# Nanobody mutations at the interface with ADP-ribosyl-(dinitrogen reductase) hydrolase

The target is ADP-ribosyl-(dinitrogen reductase) hydrolase from Pseudomonadota.

Target sequence: MSGENDDPFLISARVRQKLADKHNVVPAEVEQCFLNFNGSQFLEDEREEHRTDPSTKWFISETDSGRLLKICFMFYEDRQKFAIKSAFEPNKAEIEMFFKAK

Starting nanobody, numbered sequentially: QVQLVESGGGLVQAEGSLRLSCLVSGDDIEGVLLGWYRQAPGKQREFVARIFDEENIKYADSVRGRFTISKDNSKKTLYLQMGSLQPEDTAVYYCRLHDDGEYWGQGTQVTVSS

Backbone model:
Amino acid sequence: MSGENDDPFLISARVRQKLADKHNVVPAEVEQCFLNFNGSQFLEDEREEHRTDPSTKWFISETDSGRLLKICFMFYEDRQKFAIKSAFEPNKAEIEMFFKAK
Amino acid sequence: QVQLVESGGGLVQAEGSLRLSCLVSGDDIEGVLLGWYRQAPGKQREFVARIFDEENIKYADSVRGRFTISKDNSKKTLYLQMGSLQPEDTAVYYCRLHDDGEYWGQGTQVTVSS
């Protein structure tokens, strides 16, 4: 039950480079945020809500060390994969938006 | 400028209790994500609990059921009520405010003797 096809995450080389260069985020931190997520909701990206297929979703969670990250992704149902679009430390407005969205 | 000052640490026997406080100055804390972290000697800092409001609270598994995080917006104070303390809870406890920058308190020492 192990191997590349069991990996639920798709993180392209371009995205990996962007995360490293712009945000100092490594793939392991993204995976930790998914595993540590204790909420029941992913939010829609309002700017892209009806323009992408599948829609872009996002959430805020913590790495194992407690680093707070905003994760943006698309979920491909046919492959059961989370395609990572971005990950970075959220600002105050994004934190408020996530937690006030109920 | 936002400043965070922890208090309430000390020496306590196992199974005892302590209440930590973190006074926030320089800004309101309503609608602000606040948290407690701790660092034991020779270990990396680890998450303990965080609170945005009464409906948005998270605890580390190691403290769930024993610790209670809360905040008083009018007093601009974050609290951590620690119960059933064990020696492995010994650490310096830090208050954190999540904003565009990193805001940490100086830390308060909690020592739990067996």
């Amino acid at each position: 039950m192990s191997g590349e096809n069991d990996d639920p995450f798709l993180i392209s080389a371009r995205v990996r480079q962007k995360l490293a260069d712009k945000h100092n985020v490594v793939p392991a931190e993204v995976e930790q945020c998914f595993l540590n997520f204790n909420g029941s909701q992913f939010l829609e990206d309002e700017r892209e809500e009806h323009r992408t297929d599948p829609s872009t979703k996002w959430f805020i969670s913590e790495t194992d060390s407690g680093r707070l990250l905003k994760i943006c992704f698309m979920f491909y149902e046919d492959r059961q994969k989370f395609a990572i679009k971005s990950a970075f430390e959220p600002n105050k407005a994004e934190i408020e938006m996530f937690f006030k969205a109920k | 400028q936002v400043q965070l000052v922890e208090s309430g640490g000390g020496l306590v026997q196992a199974e005892g209790s302590l209440r930590l406080s973190c006074l926030v100055s320089g800004d309101d804390i309503e609608g602000v994500l606040l948290g407690w972290y701790r660092q034991a000697p020779g270990k990396q800092r680890e998450f303990v609990a965080r609170i945005f409001d009464e409906e948005n609270i998270k605890y580390a598994d190691s403290v769930r059921g024993r610790f209670t995080i809360s905040k008083d917006n009018s007093k601009k104070t974050l609290y951590l009520q620690m119960g059933s303390l064990q020696p492995e809870d010994t650490a310096v406890y830090y208050c954190r405010l999540h904003d565009d920058g990193e805001y940490w308190g100086q830390g308060t020492q909690v020592t739990v003797s067996s």

All structures and effects described here are computed predictions, not measurements.

## I57->M, K58->R and D100->L

In the binder's CDR2, I57 grazes target N38, while K58 contacts target N36 and N38 and forms a salt bridge with E62. In CDR3, D100 hydrogen-bonds to the target K92 backbone. Should these mutations be made, predicted recognition deteriorates sharply. No reliable complex emerges, so the cause cannot be assigned.

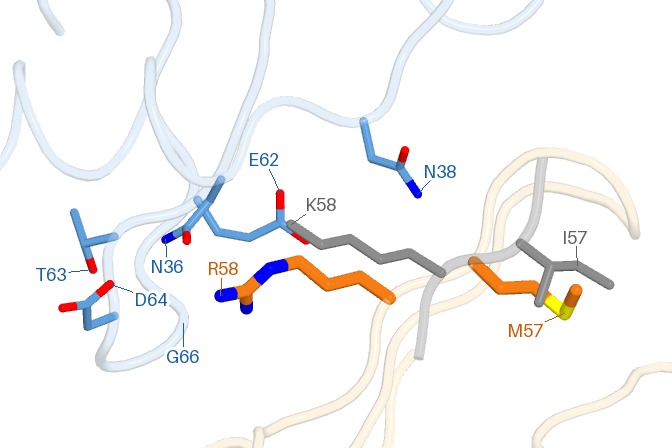
K58->R and I57->M near target N36, N38 and E62, with old side chains gray, new ones orange and target residues blue. These views use one predicted model apiece and draw its polar contacts as dashes; a bond that most other predictions lack is treated as absent in the text.

## D100->A

Binder D100, which bonds to the target K92 backbone, is shortened to alanine. The variant is predicted to bind more tightly than the starting design and is carried forward. A100 makes a backbone-to-backbone hydrogen bond with target P90 and rests against N91, while binder D99 takes over the K92 bond. The smaller residue may let CDR3 settle against this target loop.

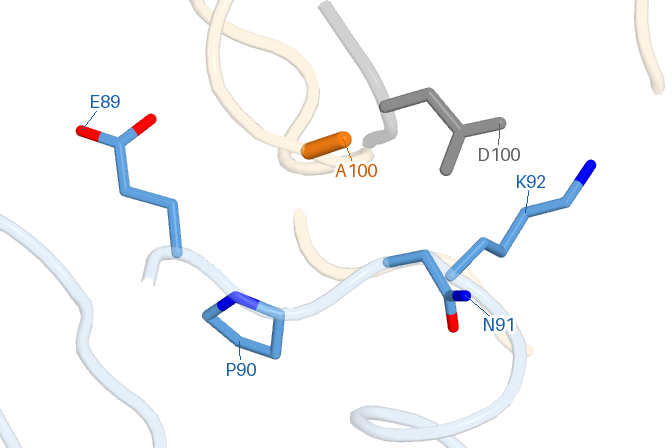
D100->A beside target P90, N91 and K92.

## D99->N

Binder D99 lies against target K92 and bonds to its backbone. In the model, the change to asparagine seems to hurt greatly. No dependable pose is found. Losing a negative charge near the lysine may matter in this particular sequence.

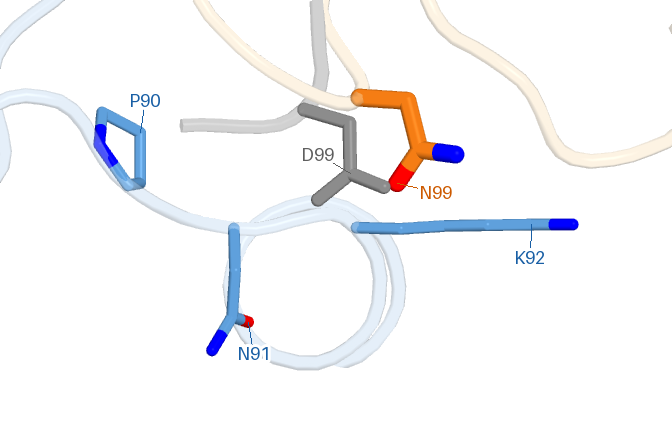
D99->N beside target P90, N91 and K92.

## V32->S, R50->G and F52->Y

Binder V32, in CDR1, brushes target K92. In CDR2, R50 pairs with target E62, and F52 sits against target E96, F99 and K100. Modelled with the target, this variant is seemingly a much weaker binder. Its placement is uncertain. Glycine cannot keep the salt bridge, a plausible but unisolated cause.

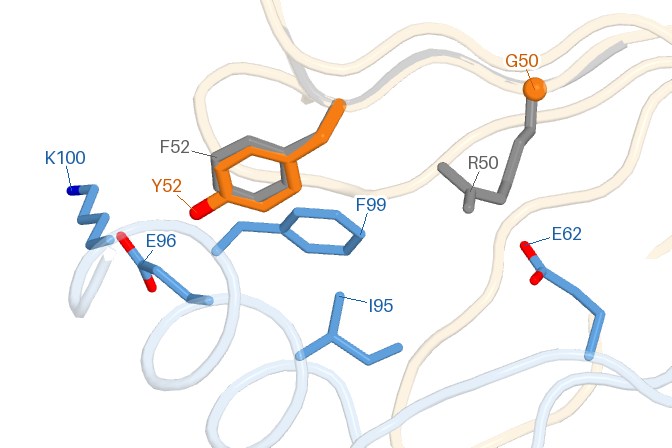
F52->Y and R50->G, laid onto the earlier pose, near target E62, E96, F99 and K100.

## E102->Q

Binder E102, in CDR3, sits close to the like-charged target E89. Should it become glutamine, predicted recognition deteriorates. Q102 hydrogen-bonds to E89 and binder R50 gains contact with target F99, but binder D99 loses target K92 and framework F47 loses target G66. These losses may outweigh the relief of repulsion.

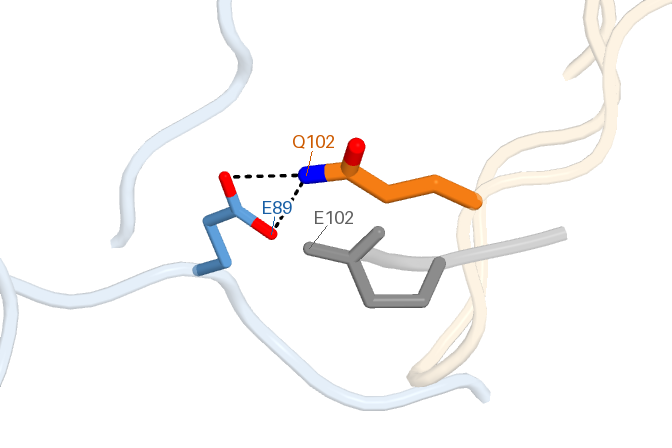
E102->Q beside target E89.

## G31->Y, D99->K and G101->K

Binder G31 and G101 lightly touch target E96 and E89, respectively, and binder D99 holds target K92. The variant is expected to bind far less tightly than the best design so far. It has no credible pose. Added positive charge near K92, or bulk in place of the glycines, could be responsible.

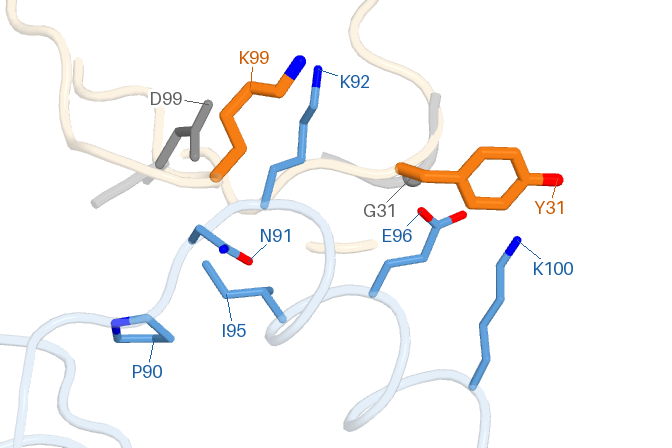
D99->K and G31->Y, laid onto the earlier pose, near target K92, I95 and E96.

## F52->W, N56->L and D99->E

Binder F52 covers the target helix at E96, F99 and K100. Binder N56 touches target F99 and bonds to K102, while binder D99 engages target K92. The changes seem to hurt predicted binding severely. The model cannot place the binder with confidence. Crowding by tryptophan and leucine's inability to hydrogen-bond through its side chain are both possible causes.

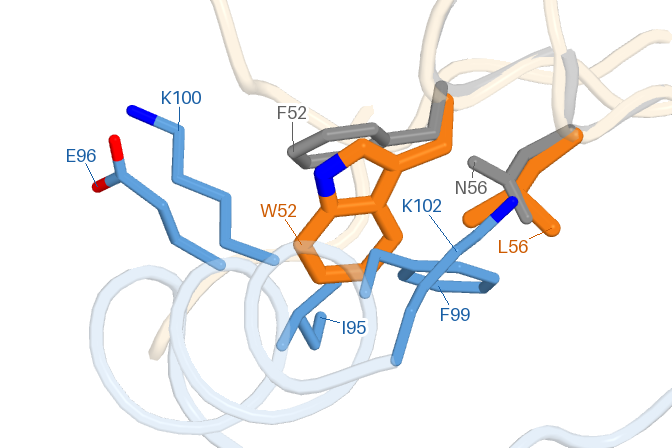
F52->W and N56->L, laid onto the earlier pose, near target E96, F99, K100 and K102.

## N56->L, K58->G and R96->L

Binder N56 contacts target F99 and K102, binder K58 pairs with target E62, and CDR3 residue R96 skims target E89. The modelled variant is seemingly a far weaker binder. No settled complex results. Removing several polar groups, including a salt-bridge partner, probably contributes.

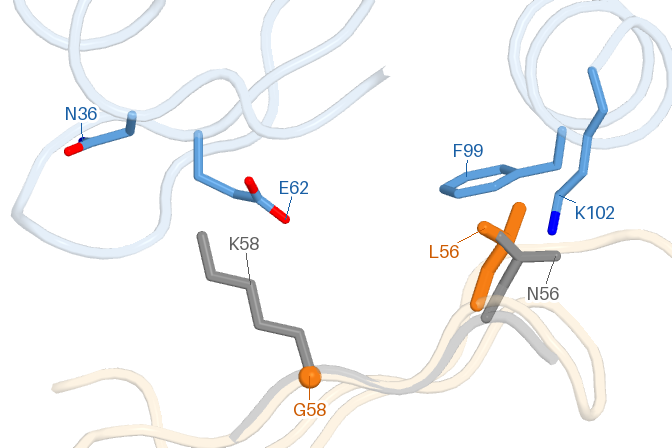
N56->L and K58->G, laid onto the earlier pose, near target E62, F99 and K102.

## N56->Y

Binder N56 rests on target F99 and bonds to K102. Should tyrosine replace it, predicted recognition deteriorates. Y56 keeps the F99 contact but not the bond. Binder R50 gains a bond to the target G66 backbone, while binder L33 and Y37 lose target F99 and G66, respectively. A small polar residue appears to fit better here.

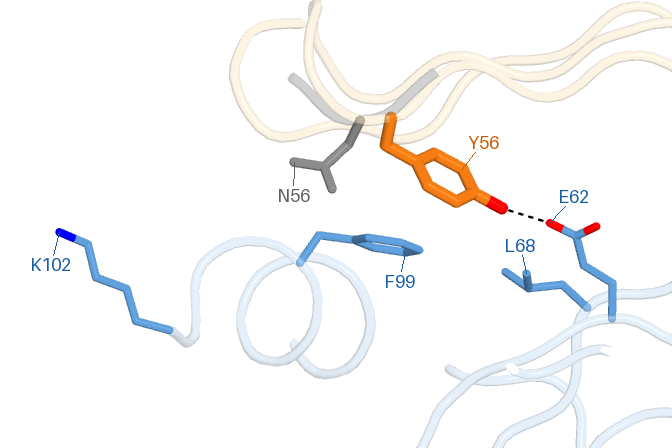
N56->Y near target F99 and K102.

## V32->S, H98->Y and D99->N

Binder V32 grazes target K92, CDR3 residue H98 lies against target L68, and binder D99 holds the target K92 backbone. The variant is predicted to bind more tightly than the best design so far and replaces it. S32 now hydrogen-bonds to K92, Y98 keeps the L68 contact, and N99 keeps the backbone bond, although binder Y37 leaves target G66. Since D99->N alone is unfavorable, S32, Y98 or both presumably compensate.

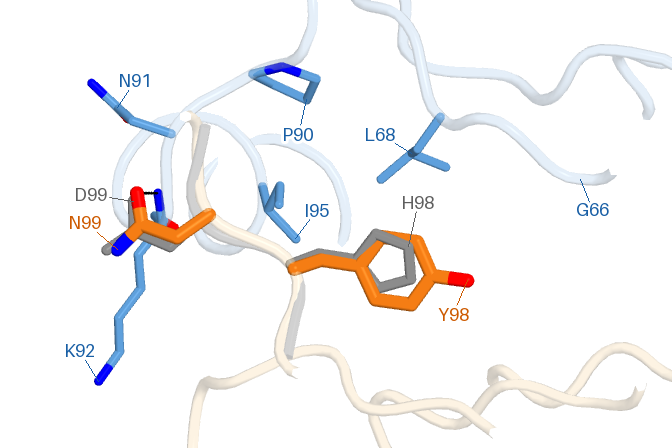
D99->N and H98->Y near target G66, L68 and K92.

## L34->M, A100->N and E102->Q

Binder L34, in CDR1, has no consistent target contact. Binder A100 meets target P90 and N91, and binder E102 faces target E89. In the model the changes seem to help, and all three are carried forward.

The pose shifts. N100 bonds to the target K92 backbone, and Q102 bonds to the target L68 backbone while touching L68 and E89. M34 still makes no steady contact. Target K92 trades binder D27 and S32 for a backbone bond with E30, target I95 trades binder L33 for F52, and binder Y37 regains target G66. The new pose may explain why glutamine 102, unfavorable alone, is now accommodated.

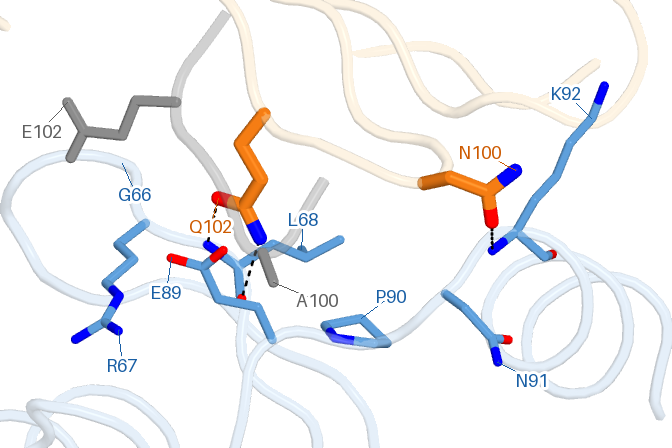
E102->Q and A100->N near target L68, E89 and K92, with the old binder laid onto the new pose.

## S32->W, K58->N and Y98->K

Binder S32 only brushes target K92, and binder K58 lies against target N38. Binder Y98 bonds to the target G66 backbone and covers L68. Modelled with the target, the variant is seemingly a much weaker binder. No trustworthy pose is obtained. Lysine may be a poor substitute for a ring against leucine, though the other mutations could also be responsible.

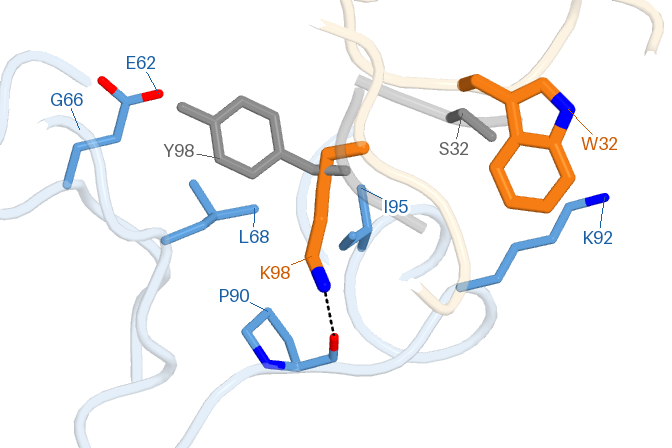
Y98->K and S32->W near target G66, L68 and K92.

## N100->D

Binder N100 bonds to the target K92 backbone. Should the original aspartate be restored, predicted recognition improves, and this variant is carried forward. D100 keeps the bond, and binder Y98 gains closer contact with target G66. With binder positions 99 and 102 now neutral, a negative charge near K92 may be more useful than it was in the starting design.

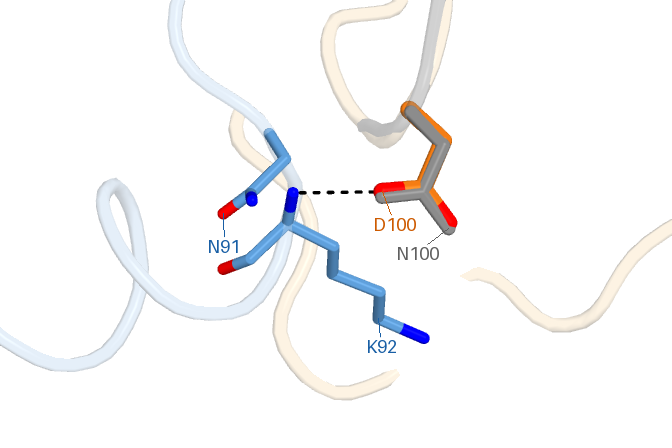
N100->D beside target N91 and K92.

## R50->Q, Y98->W and D100->S

Binder R50 pairs with target E62, Y98 engages target G66 and L68, and binder D100 bonds to target K92. The variant is expected to bind far less tightly than the best design so far. Q50 offers E62 only a hydrogen bond, and S100 scarcely reaches N91 and K92. W98 keeps the G66 bond and L68 contact but no longer rests on G66. Weakening several anchors together probably explains the decline.

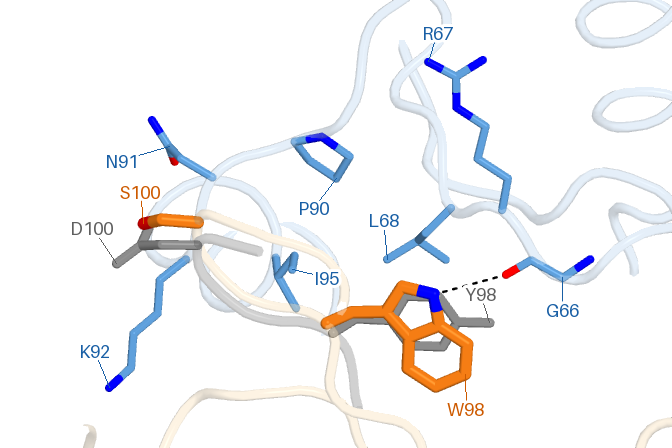
Y98->W and D100->S near target G66, L68, N91 and K92.

## S32->T, R96->G and Y98->F

Binder S32 skims target K92, while binder R96 and Y98 both bond to the target G66 backbone. The changes seem to hurt predicted binding greatly. T32 and G96 make no stable contact, and F98 retains only target L68. Binder W104 reaches G66, but binder E30 loses its bond to K92. Losing both hydrogen bonds to G66 is a likely cause.

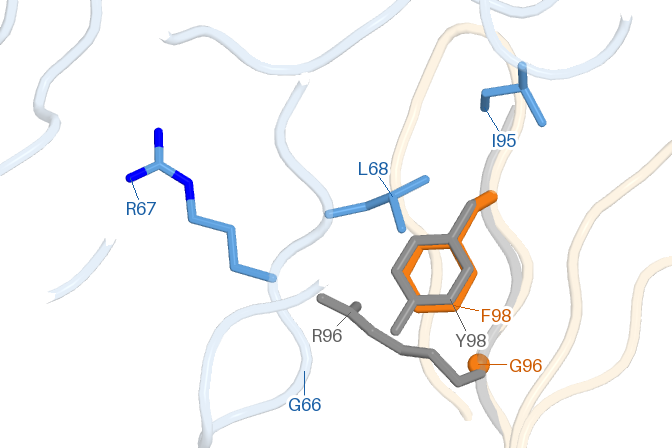
Y98->F and R96->G near target G66, R67 and L68.

## Y98->H, N99->D and Q102->E

These mutations restore starting residues. Binder Y98 engages target G66 and L68, binder N99 touches target K92, and binder Q102 bonds to the target L68 backbone beside E89. The modelled variant is seemingly a far weaker binder. D99 still touches K92, but H98 keeps only L68, and E102 loses its bond and again brings like charge near E89. Lost backbone bonds and renewed repulsion probably combine.

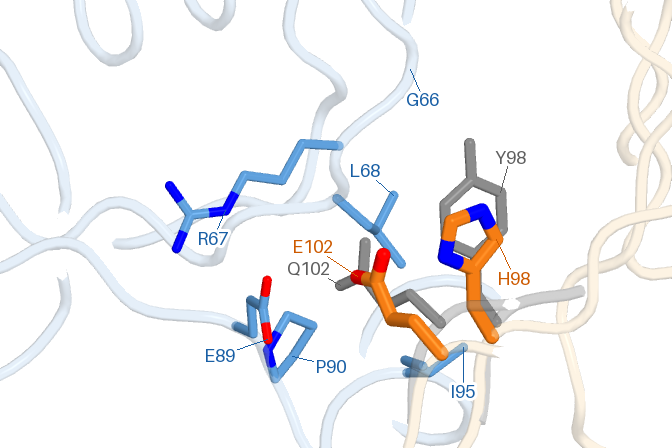
Q102->E and Y98->H near target G66, L68 and E89.

## The resulting design and what the target favors

The best design overall is the N100->D variant, which differs from the start by V32->S, L34->M, H98->Y, D99->N and E102->Q. Its interface is modelled with confidence, and its predicted binding is far better than that of the starting design.

Final sequence: QVQLVESGGGLVQAEGSLRLSCLVSGDDIEGSLMGWYRQAPGKQREFVARIFDEENIKYADSVRGRFTISKDNSKKTLYLQMGSLQPEDTAVYYCRLYNDGQYWGQGTQVTVSS

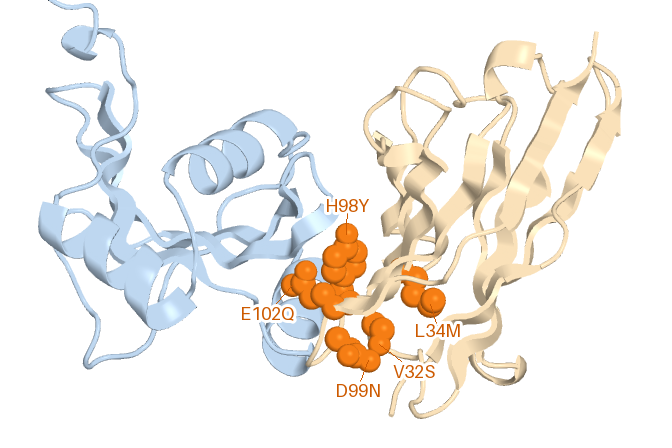
The final complex, with the target pale blue, the binder pale orange and side chains that differ from the start as orange spheres.

The predictions favor a binder that combines nonpolar packing with hydrogen bonds to the target backbone. Binder L33 covers target L68 and F99, F52 lies along the target helix from I95 to K100, and the small polar N56 meets target F99. Positive side chains at binder positions 50 and 58 pair with target E62.

Around target G66 and L68, the models favor hydrogen-bonding side chains at binder R96, Y98 and Q102, with Y98 and Y37 also supplying aromatic contact. Neutral Q102 avoids repelling target E89. Target K92 is held by binder E30, N99 and D100.

The predictions discourage tyrosine at binder position 56, and combinations that remove the charges facing E62 or the bonds to G66, although most of these mutations are not tested singly. Binder positions 99, 100 and 102 are best judged together, because the favored residue at each depends on the surrounding sequence and pose.